A glutamine flanked by two phenylalanines lies in the middle of the site considered here, a polar side chain among aromatic ones on a β-strand. It belongs to the target, a DUF3126 family protein from Euryarchaeota.

Target sequence: MAVNREQQQKVLTKVREILSTYHTRDAVKIELESRGFTIRAEHGDVVSLENTPAEIFVQLFVNDRGDIVDTHVVTFEEIELRPPAKE

The starting design is a helical minibinder of 92 residues: MKFNKIEKFLYRRGKGIALLYVLYLNKKFNIDEKESKKIKKEALKIVDKEMKEAKKEGKLKDYEEDPDKTYDFLYELYLKIKKILKKILAKQ

Modelled complex:
């Protein structure tokens, strides 16, 4: 176990709070970056961020206006099991 | 080629899957930045190809009438991306 599970859960809780509070790509990027996330990939309407110490990826799916239309929050351990989120 | 609202959703999620899996592989195999960019391009090409083929074959119409099938489509796309990228990395 390389990750602190308590810390990971705290970060996940904060990520969910941020995603429920802010609804634009730019606002969410700022908030996540202030919490230790780094942008790892941007390709058109998909932004992927990583918090390496917490082992969390966050994806933002945006429309042409920069509004978030979908999100995906996943830990490194979960990637092989459930890559698309059904919500 | 023009994609409707549900098809754009599938396309965006497909790109998300591709990017996420590439990021996972980078961490798992400690791939350098140059090789990471290469496999990212390959993964996105798979998404583009699969979306265009599915639309041409009329398969995307089924998802407009049954949104629950969108998960099945995305999961199959994920498996295809996994298989192809693993094969590319095995050649390295």
């Amino acid at each position: 176990m390389a990750v602190n599970r308590e810390q990971q859960q705290k970060v996940l809780t904060k990520v969910r709070e941020i995603l429920s509070t802010y609804h634009t790509r730019d606002a969410v990027k700022i908030e996540l970056e202030s919490r230790g996330f780094t942008i790892r990939a941007e390709h058109g309407d998909v932004v992927s961020l990583e918090n390496t110490p917490a082992e969390i990826f966050v994806q933002l799916f945006v429309n042409d206006r920069g509004d978030i239309v979908d999100t995906h929050v996943v830990t490194f351990e979960e990637i092989e099991l459930r890559p698309p989120a059904k919500e | 080629m023009k994609f409707n609202k549900i098809e754009k959703f599938l396309y965006r999620r497909g790109k998300g899957i591709a990017l996420l899996y590439v990021l996972y592989l980078n961490k798992k195999f400690n791939i350098d930045e140059k090789e990471s960019k290469k496999i990212k391009k390959e993964a996105l090409k798979i998404v583009d190809k699969e979306m265009k083929e599915a639309k041409k074959e009329g398969k995307l119409k089924d998802y407009e009438e049954d949104p629950d099938k969108t998960y099945d489509f995305l999961y199959e796309l994920y498996l295809k991306i996994k298989k192809i990228l693993k094969k590319i990395l095995a050649k390295q």

The binder's first helix crosses that glutamine, target Q59, and the surrounding strands. Its second helix touches target H43, and its fourth meets the target's C-terminal tail. All structures and outcomes below come from a computational model, and none from an assay. Each mutant is compared with the working design, the best so far, and its mutations are kept only if it improves on that design. Mutations are always in the binder.

## Mutant 1: G16S

G16S makes the design far less likely to bind, by the model. The glycine's backbone hydrogen-bonds to target Q59, whereas the serine mutant cannot be placed reliably on the target. The helix probably approaches too closely here to admit even a small side chain.

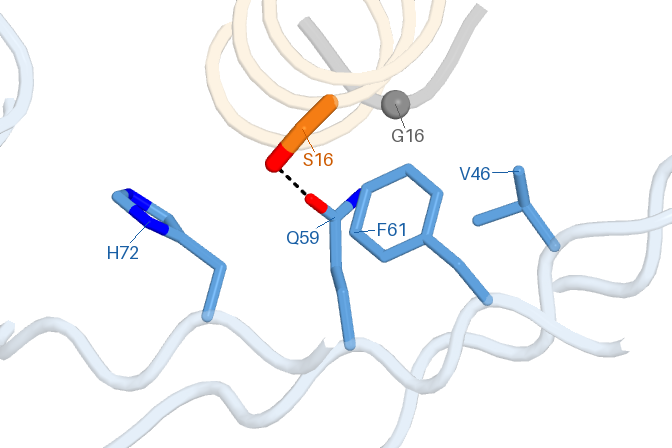
G16S beside target V46, Q59, F61 and H72, with the old side chain in gray, the new in orange and target residues in blue. Dashes in these pictures mark polar contacts in a single prediction; the text counts only contacts that most of the models share.

## Mutant 2: L20A and L23E

Together, L20A and L23E give a much poorer predicted binder. Binder L20 ordinarily rests on target F57, Q59, V74 and I79, and binder L23 on target R40 and F57. No convincing complex remains, plausibly because shortening one leucine and charging the other strips away hydrophobic packing.

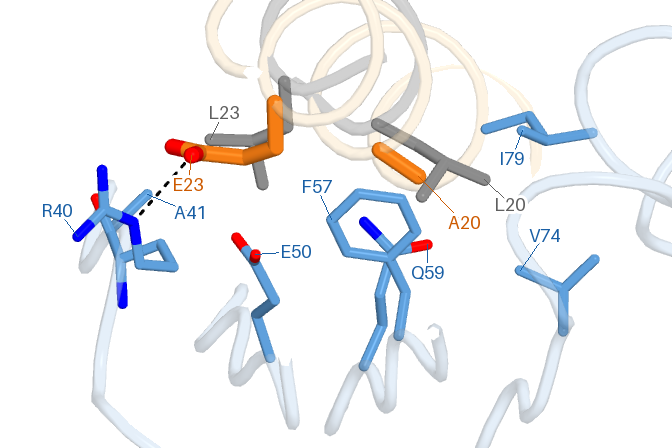
L20A and L23E near target R40, F57, Q59, V74 and I79.

## Mutant 3: R12P

R12P leaves predicted binding about the same and is not kept. Arginine lies against target D45 and F61 and forms a salt bridge with the aspartate; proline retains only the packing on that aspartate. The bridge appears dispensable in this setting.

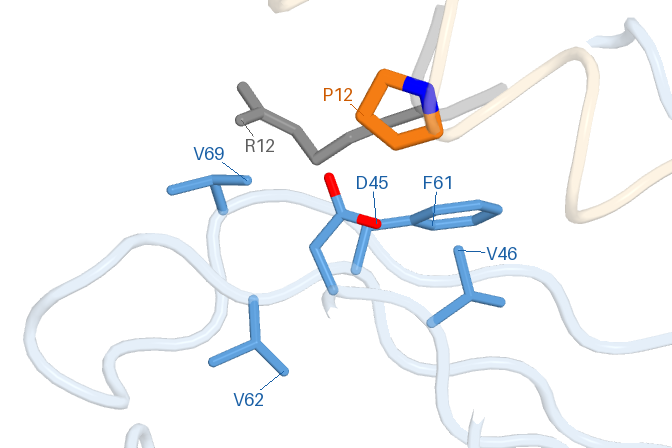
R12P with target D45, F61 and V69.

## Mutant 4: D68P and Y71R

With D68P and Y71R, the model finds binding less likely. In the fourth helix, binder D68 grazes target K86, and binder Y71 leans on target P84 and K86. The mutant's placement is uncertain: proline may disturb the helix, or arginine may repel the target lysine.

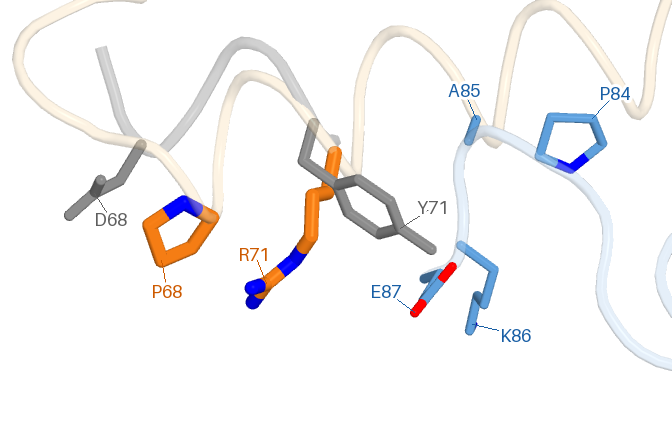
D68P and Y71R beside target P84, A85, K86 and E87.

## Mutant 5: L23T and Y24F

L23T with Y24F yields a poorer predicted binder. The leucine covers target R40 and F57, while the tyrosine packs against target I79 and E80 and hydrogen-bonds to the latter. With no dependable structure for the mutant, either threonine's shorter reach or the missing tyrosine hydroxyl could be responsible.

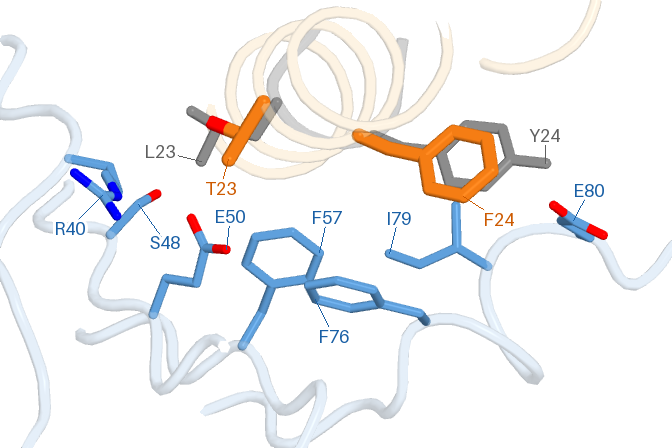
L23T and Y24F among target R40, F57, I79 and E80.

## Mutant 6: K15A and K27A

The pair K15A and K27A lowers the modelled likelihood of binding. Binder K15 forms a salt bridge with target D45; binder K27 forms one with target E50 and touches target F76, though it lies near the like charge of target R40. The mutant has no well-defined position, perhaps because alanines cannot pair with these acids.

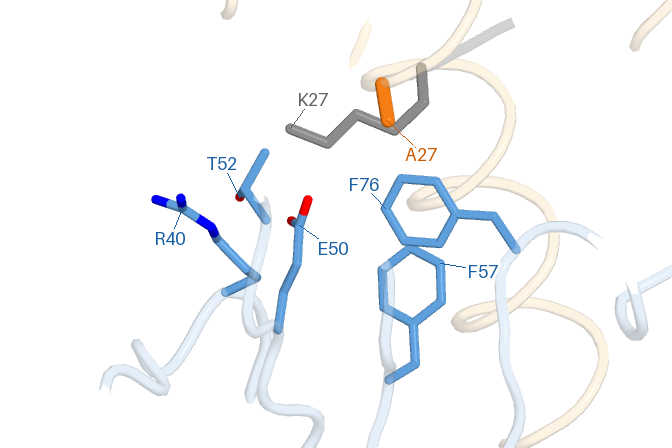
K27A near target R40, E50 and F76.

## Mutant 7: R13H and Y71Q

R13H and Y71Q give a comparable predicted binder, so the working design stands. Histidine still meets target F61 and replaces the salt bridge to target D70 with packing and a hydrogen bond. Glutamine leaves target P84 and only brushes target K86, while binder R12 gains contact with target V69. These gains and losses may offset each other.

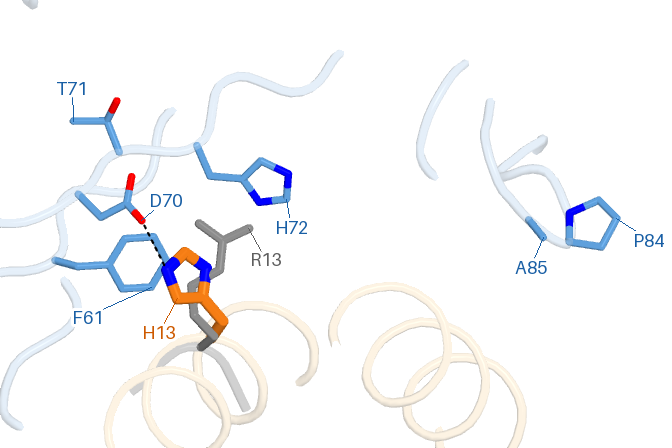
R13H with target F61, D70 and H72.

## Mutant 8: Y24S and K27T

Combining Y24S and K27T makes binding much less likely in the model. The original residues reach target I79 and E80, and target E50 and F76, respectively. Serine and threonine are probably too short to do so, and no trustworthy arrangement emerges.

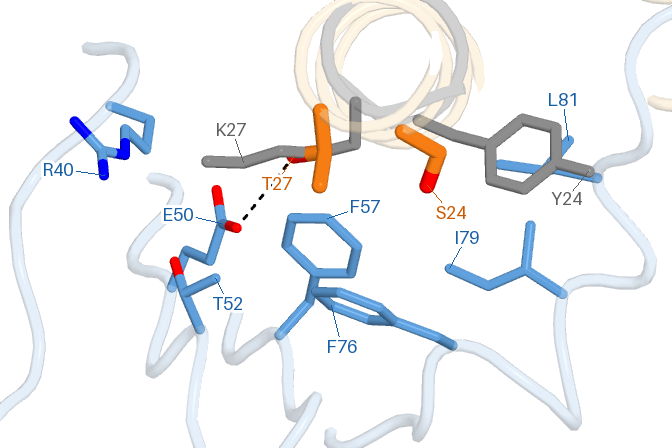
Y24S and K27T facing target E50, F76 and I79.

## Mutant 9: L19P

L19P is a far poorer predicted binder. The leucine sits against target H43 and V46, and without it the model cannot settle on a complex. Proline offers less nonpolar surface and lacks a backbone NH, so it may both remove packing and distort the middle of the first helix.

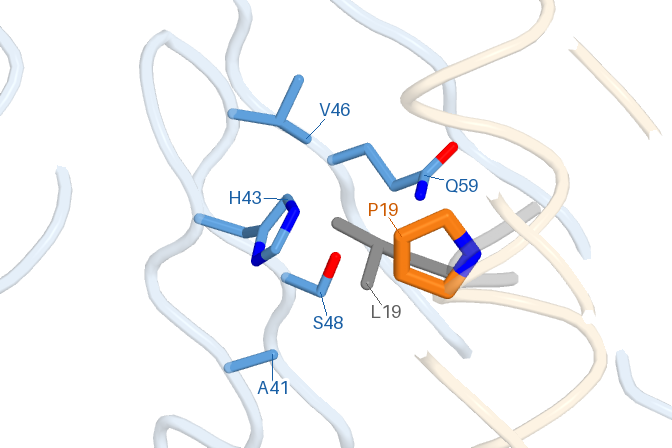
L19P beside target H43, V46 and Q59.

## Mutant 10: K27R and E35L

K27R and E35L make the design more likely to bind, by the model, and both enter the working design. Arginine preserves the salt bridge to target E50 and the contact with target F76, adds target T52, and escapes lysine's close approach to target R40. Position 35 has no lasting target contact before or after. The contacts thus point to arginine, although this pair cannot separate the effects.

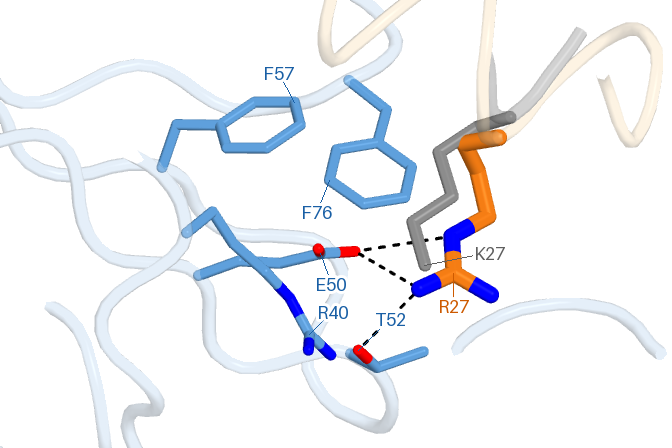
K27R among target R40, E50, T52 and F76.

## Mutant 11: R13K and L44F

A poorer predicted binder results from R13K and L44F. Lysine keeps the salt bridge to target D70 but loses the packing against target F61, and phenylalanine scarcely reaches target H43, where leucine rests. Binder K40 now packs against that histidine and hydrogen-bonds to it, apparently without making up the loss.

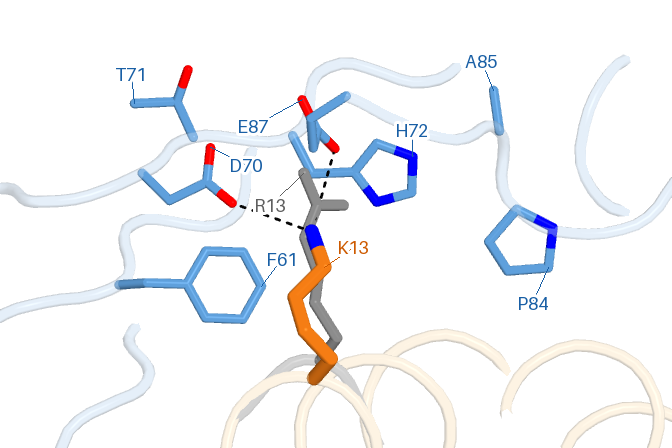
R13K near target F61, D70 and H72.

## Mutant 12: L23Y and L44N

L23Y and L44N sharply reduce the computed likelihood of binding. Binder L23 normally meets target R40 and F57, and binder L44 meets target H43; the mutant's contacts cannot be assigned. Tyrosine may be too bulky for its place, or asparagine too polar to substitute for leucine.

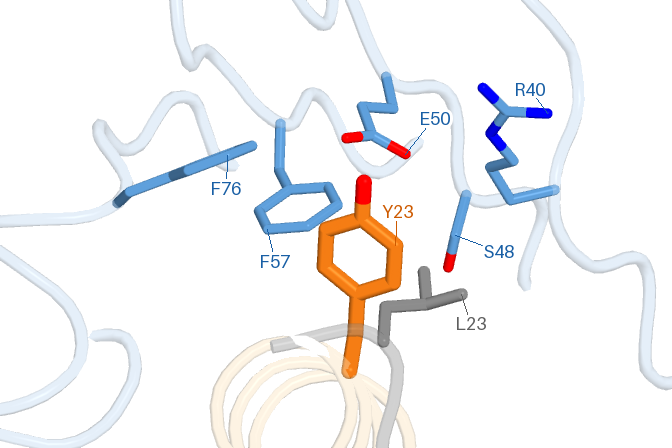
L23Y, laid onto the earlier design's pose, with target R40, E50 and F57.

## Mutant 13: L20A and L23D

L20A, now with L23D, again gives a much poorer predicted binder. The leucines that share target F57 are gone, as is any reliable placement. Aspartate fares like glutamate, but both are accompanied by L20A, so the cost of the acid alone is unknown.

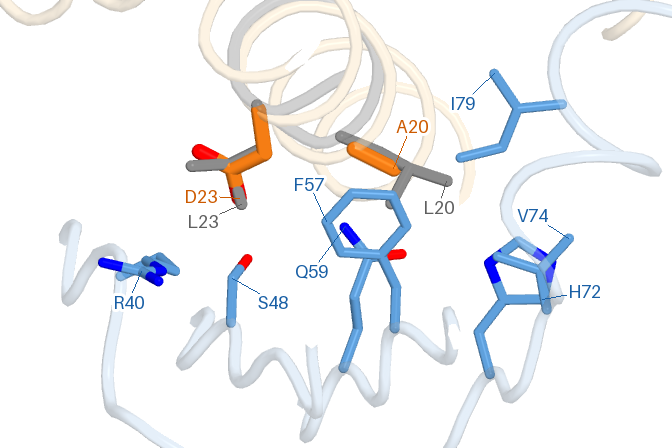
L20A and L23D against target R40, F57, V74 and I79.

## Mutant 14: R27M and K28I

By the model, R27M with K28I is less likely to bind. Methionine stays on target F76 but loses the salt bridge to target E50 and the contact with target T52; isoleucine gives up a bridge to target E80. Elsewhere, binder R13 gains target H72 and binder I17 leaves target P84. Lost charge pairing is a plausible cause.

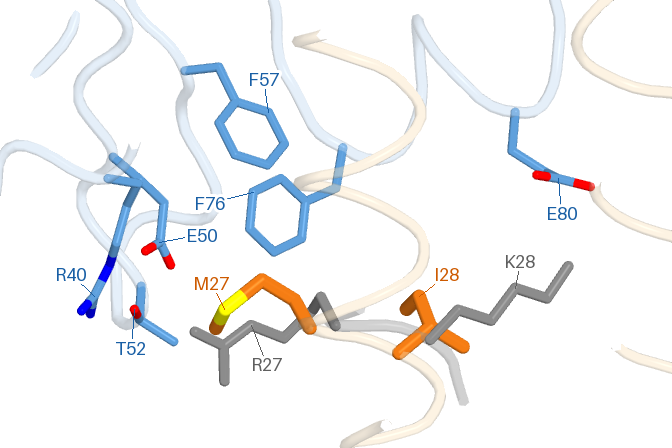
R27M and K28I with target E50, T52, F76 and E80.

## Mutant 15: F3Y and A43G

F3Y and A43G produce a better predicted binder and are carried forward. Neither position, in a loop and the second helix respectively, steadily touches the target before or after. Binder R12 gains packing against target V69, while binder D68 loses a salt bridge to target K86. These shifts do not clearly explain the gain.

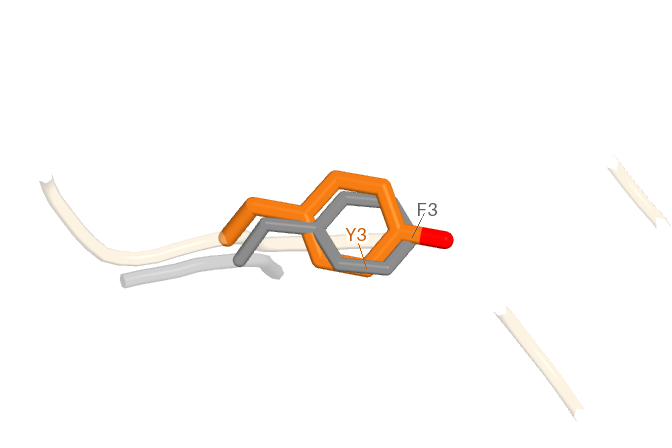
F3Y, with no target residue near enough to draw.

## Mutant 16: R12K and G16Q

With R12K and G16Q, predicted binding becomes far less likely. Binder R12 ordinarily engages target D45, F61 and V69, and binder G16 bonds to target Q59, but the mutant finds no secure position. Crowding at position 16 would agree with G16S, though the lysine may contribute.

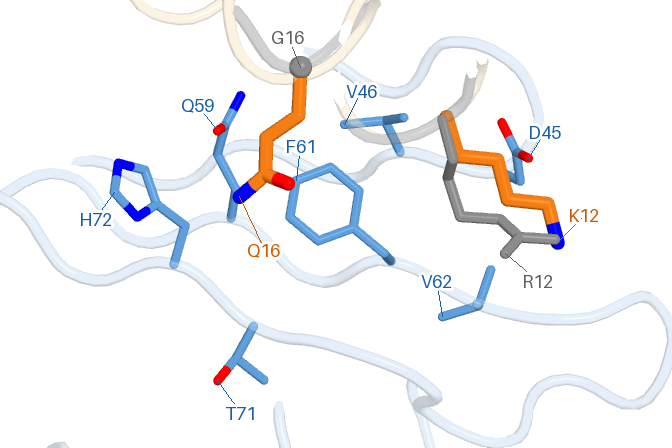
R12K and G16Q, laid onto the earlier design's pose, near target D45, Q59 and F61.

## Mutant 17: R12V

R12V alone gives a far poorer predicted binder. Valine still touches target D45 and F61 but loses the salt bridge and target V69. Farther away, target I79 loses both its packing with binder Y21 and its backbone hydrogen bond with binder Y78. Since proline is tolerated here in the starting design, the missing bridge is an incomplete explanation; a wider shift in seating, or the changed background, may matter.

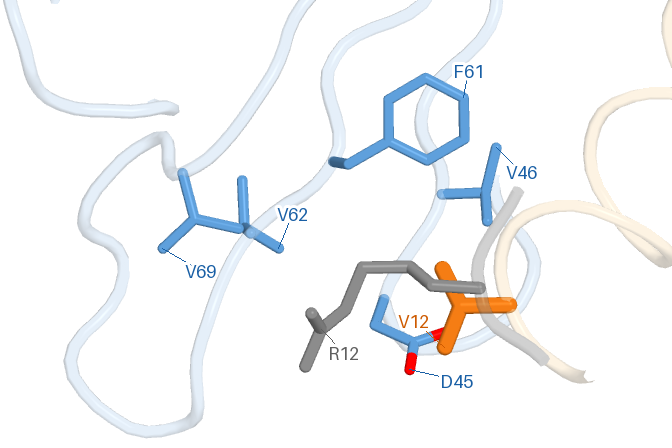
R12V beside target D45, F61 and V69.

## Mutant 18: I31L

I31L raises the modelled likelihood of binding and joins the working design. Neither side chain at this loop position holds a contact with the target. However, binder R12 gains a hydrogen bond to the backbone of target V62, and binder K15 settles against target V46, suggesting an indirect adjustment of the first helix.

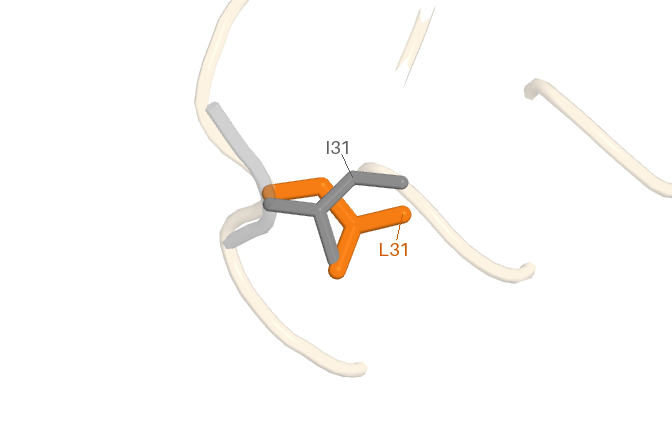
I31L, with no target residue close enough to show.

## Mutant 19: R27K

The reversion R27K is far less likely to bind, by the model, and is discarded. Arginine here forms salt bridges with target E50 and E55 and lies on target F76. Lysine keeps only the bridge to target E50 and sits near the positive target R40. Binder K15 also leaves target V46, and binder Y21 and K82 lose their polar links to target E80. This single mutation isolates arginine's advantage, which probably comes from its broad guanidinium group spanning both acids.

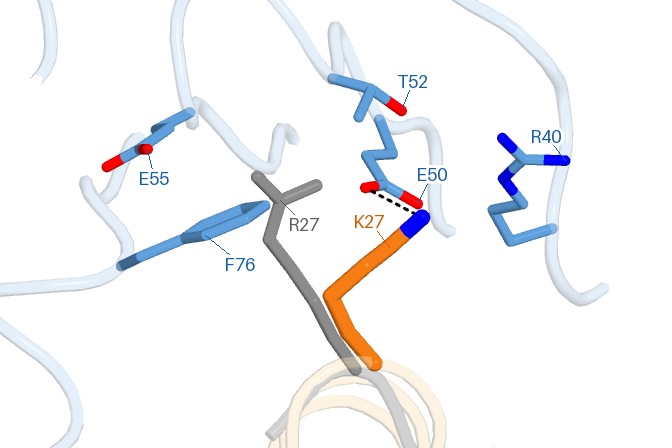
R27K among target R40, E50, E55 and F76.

## The final design and what the target favors

The best design overall is mutant 18, which carries F3Y, K27R, I31L, E35L and A43G and is a far better predicted binder than the start.

Final sequence: MKYNKIEKFLYRRGKGIALLYVLYLNRKFNLDEKLSKKIKKEGLKIVDKEMKEAKKEGKLKDYEEDPDKTYDFLYELYLKIKKILKKILAKQ

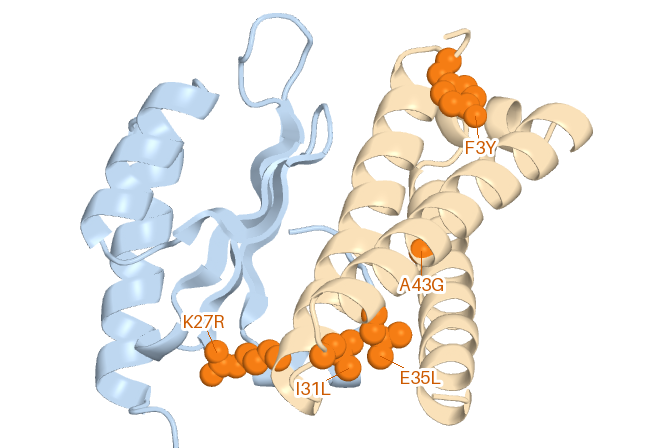
The final complex, with the target in pale blue, the binder in pale orange and side chains that differ from the start as orange spheres.

The predictions favor an unbroken first helix with a close-fitting, nonpolar center: glycine at binder position 16 against target Q59, leucine at 19 on target H43 and V46, and leucines at 20 and 23 around target F57. Binder Y24 extends this surface to target F76, I79 and E80, and binder L44 covers target H43. The evidence for positions 20, 23, 24 and 44 comes only from paired mutations.

Around that center, the model prefers long basic side chains facing the target's acids, most clearly binder R27 at target E50 and E55. Binder R12 and K15 pair with target D45, and binder R13 with target D70, although proline at 12 and histidine at 13 are each tolerated in the starting background. The fourth helix lays Y71, L74, Y75 and Y78 along the target's tail and offers lysines to target E80, contacts that are mostly untested. Positions away from the interface also merit attention, as I31L shows.

The predictions argue against any side chain at binder position 16, proline at 19, valine at 12 and lysine in place of R27, and against combinations that shrink or charge the central leucines or neutralize the basic residues around them.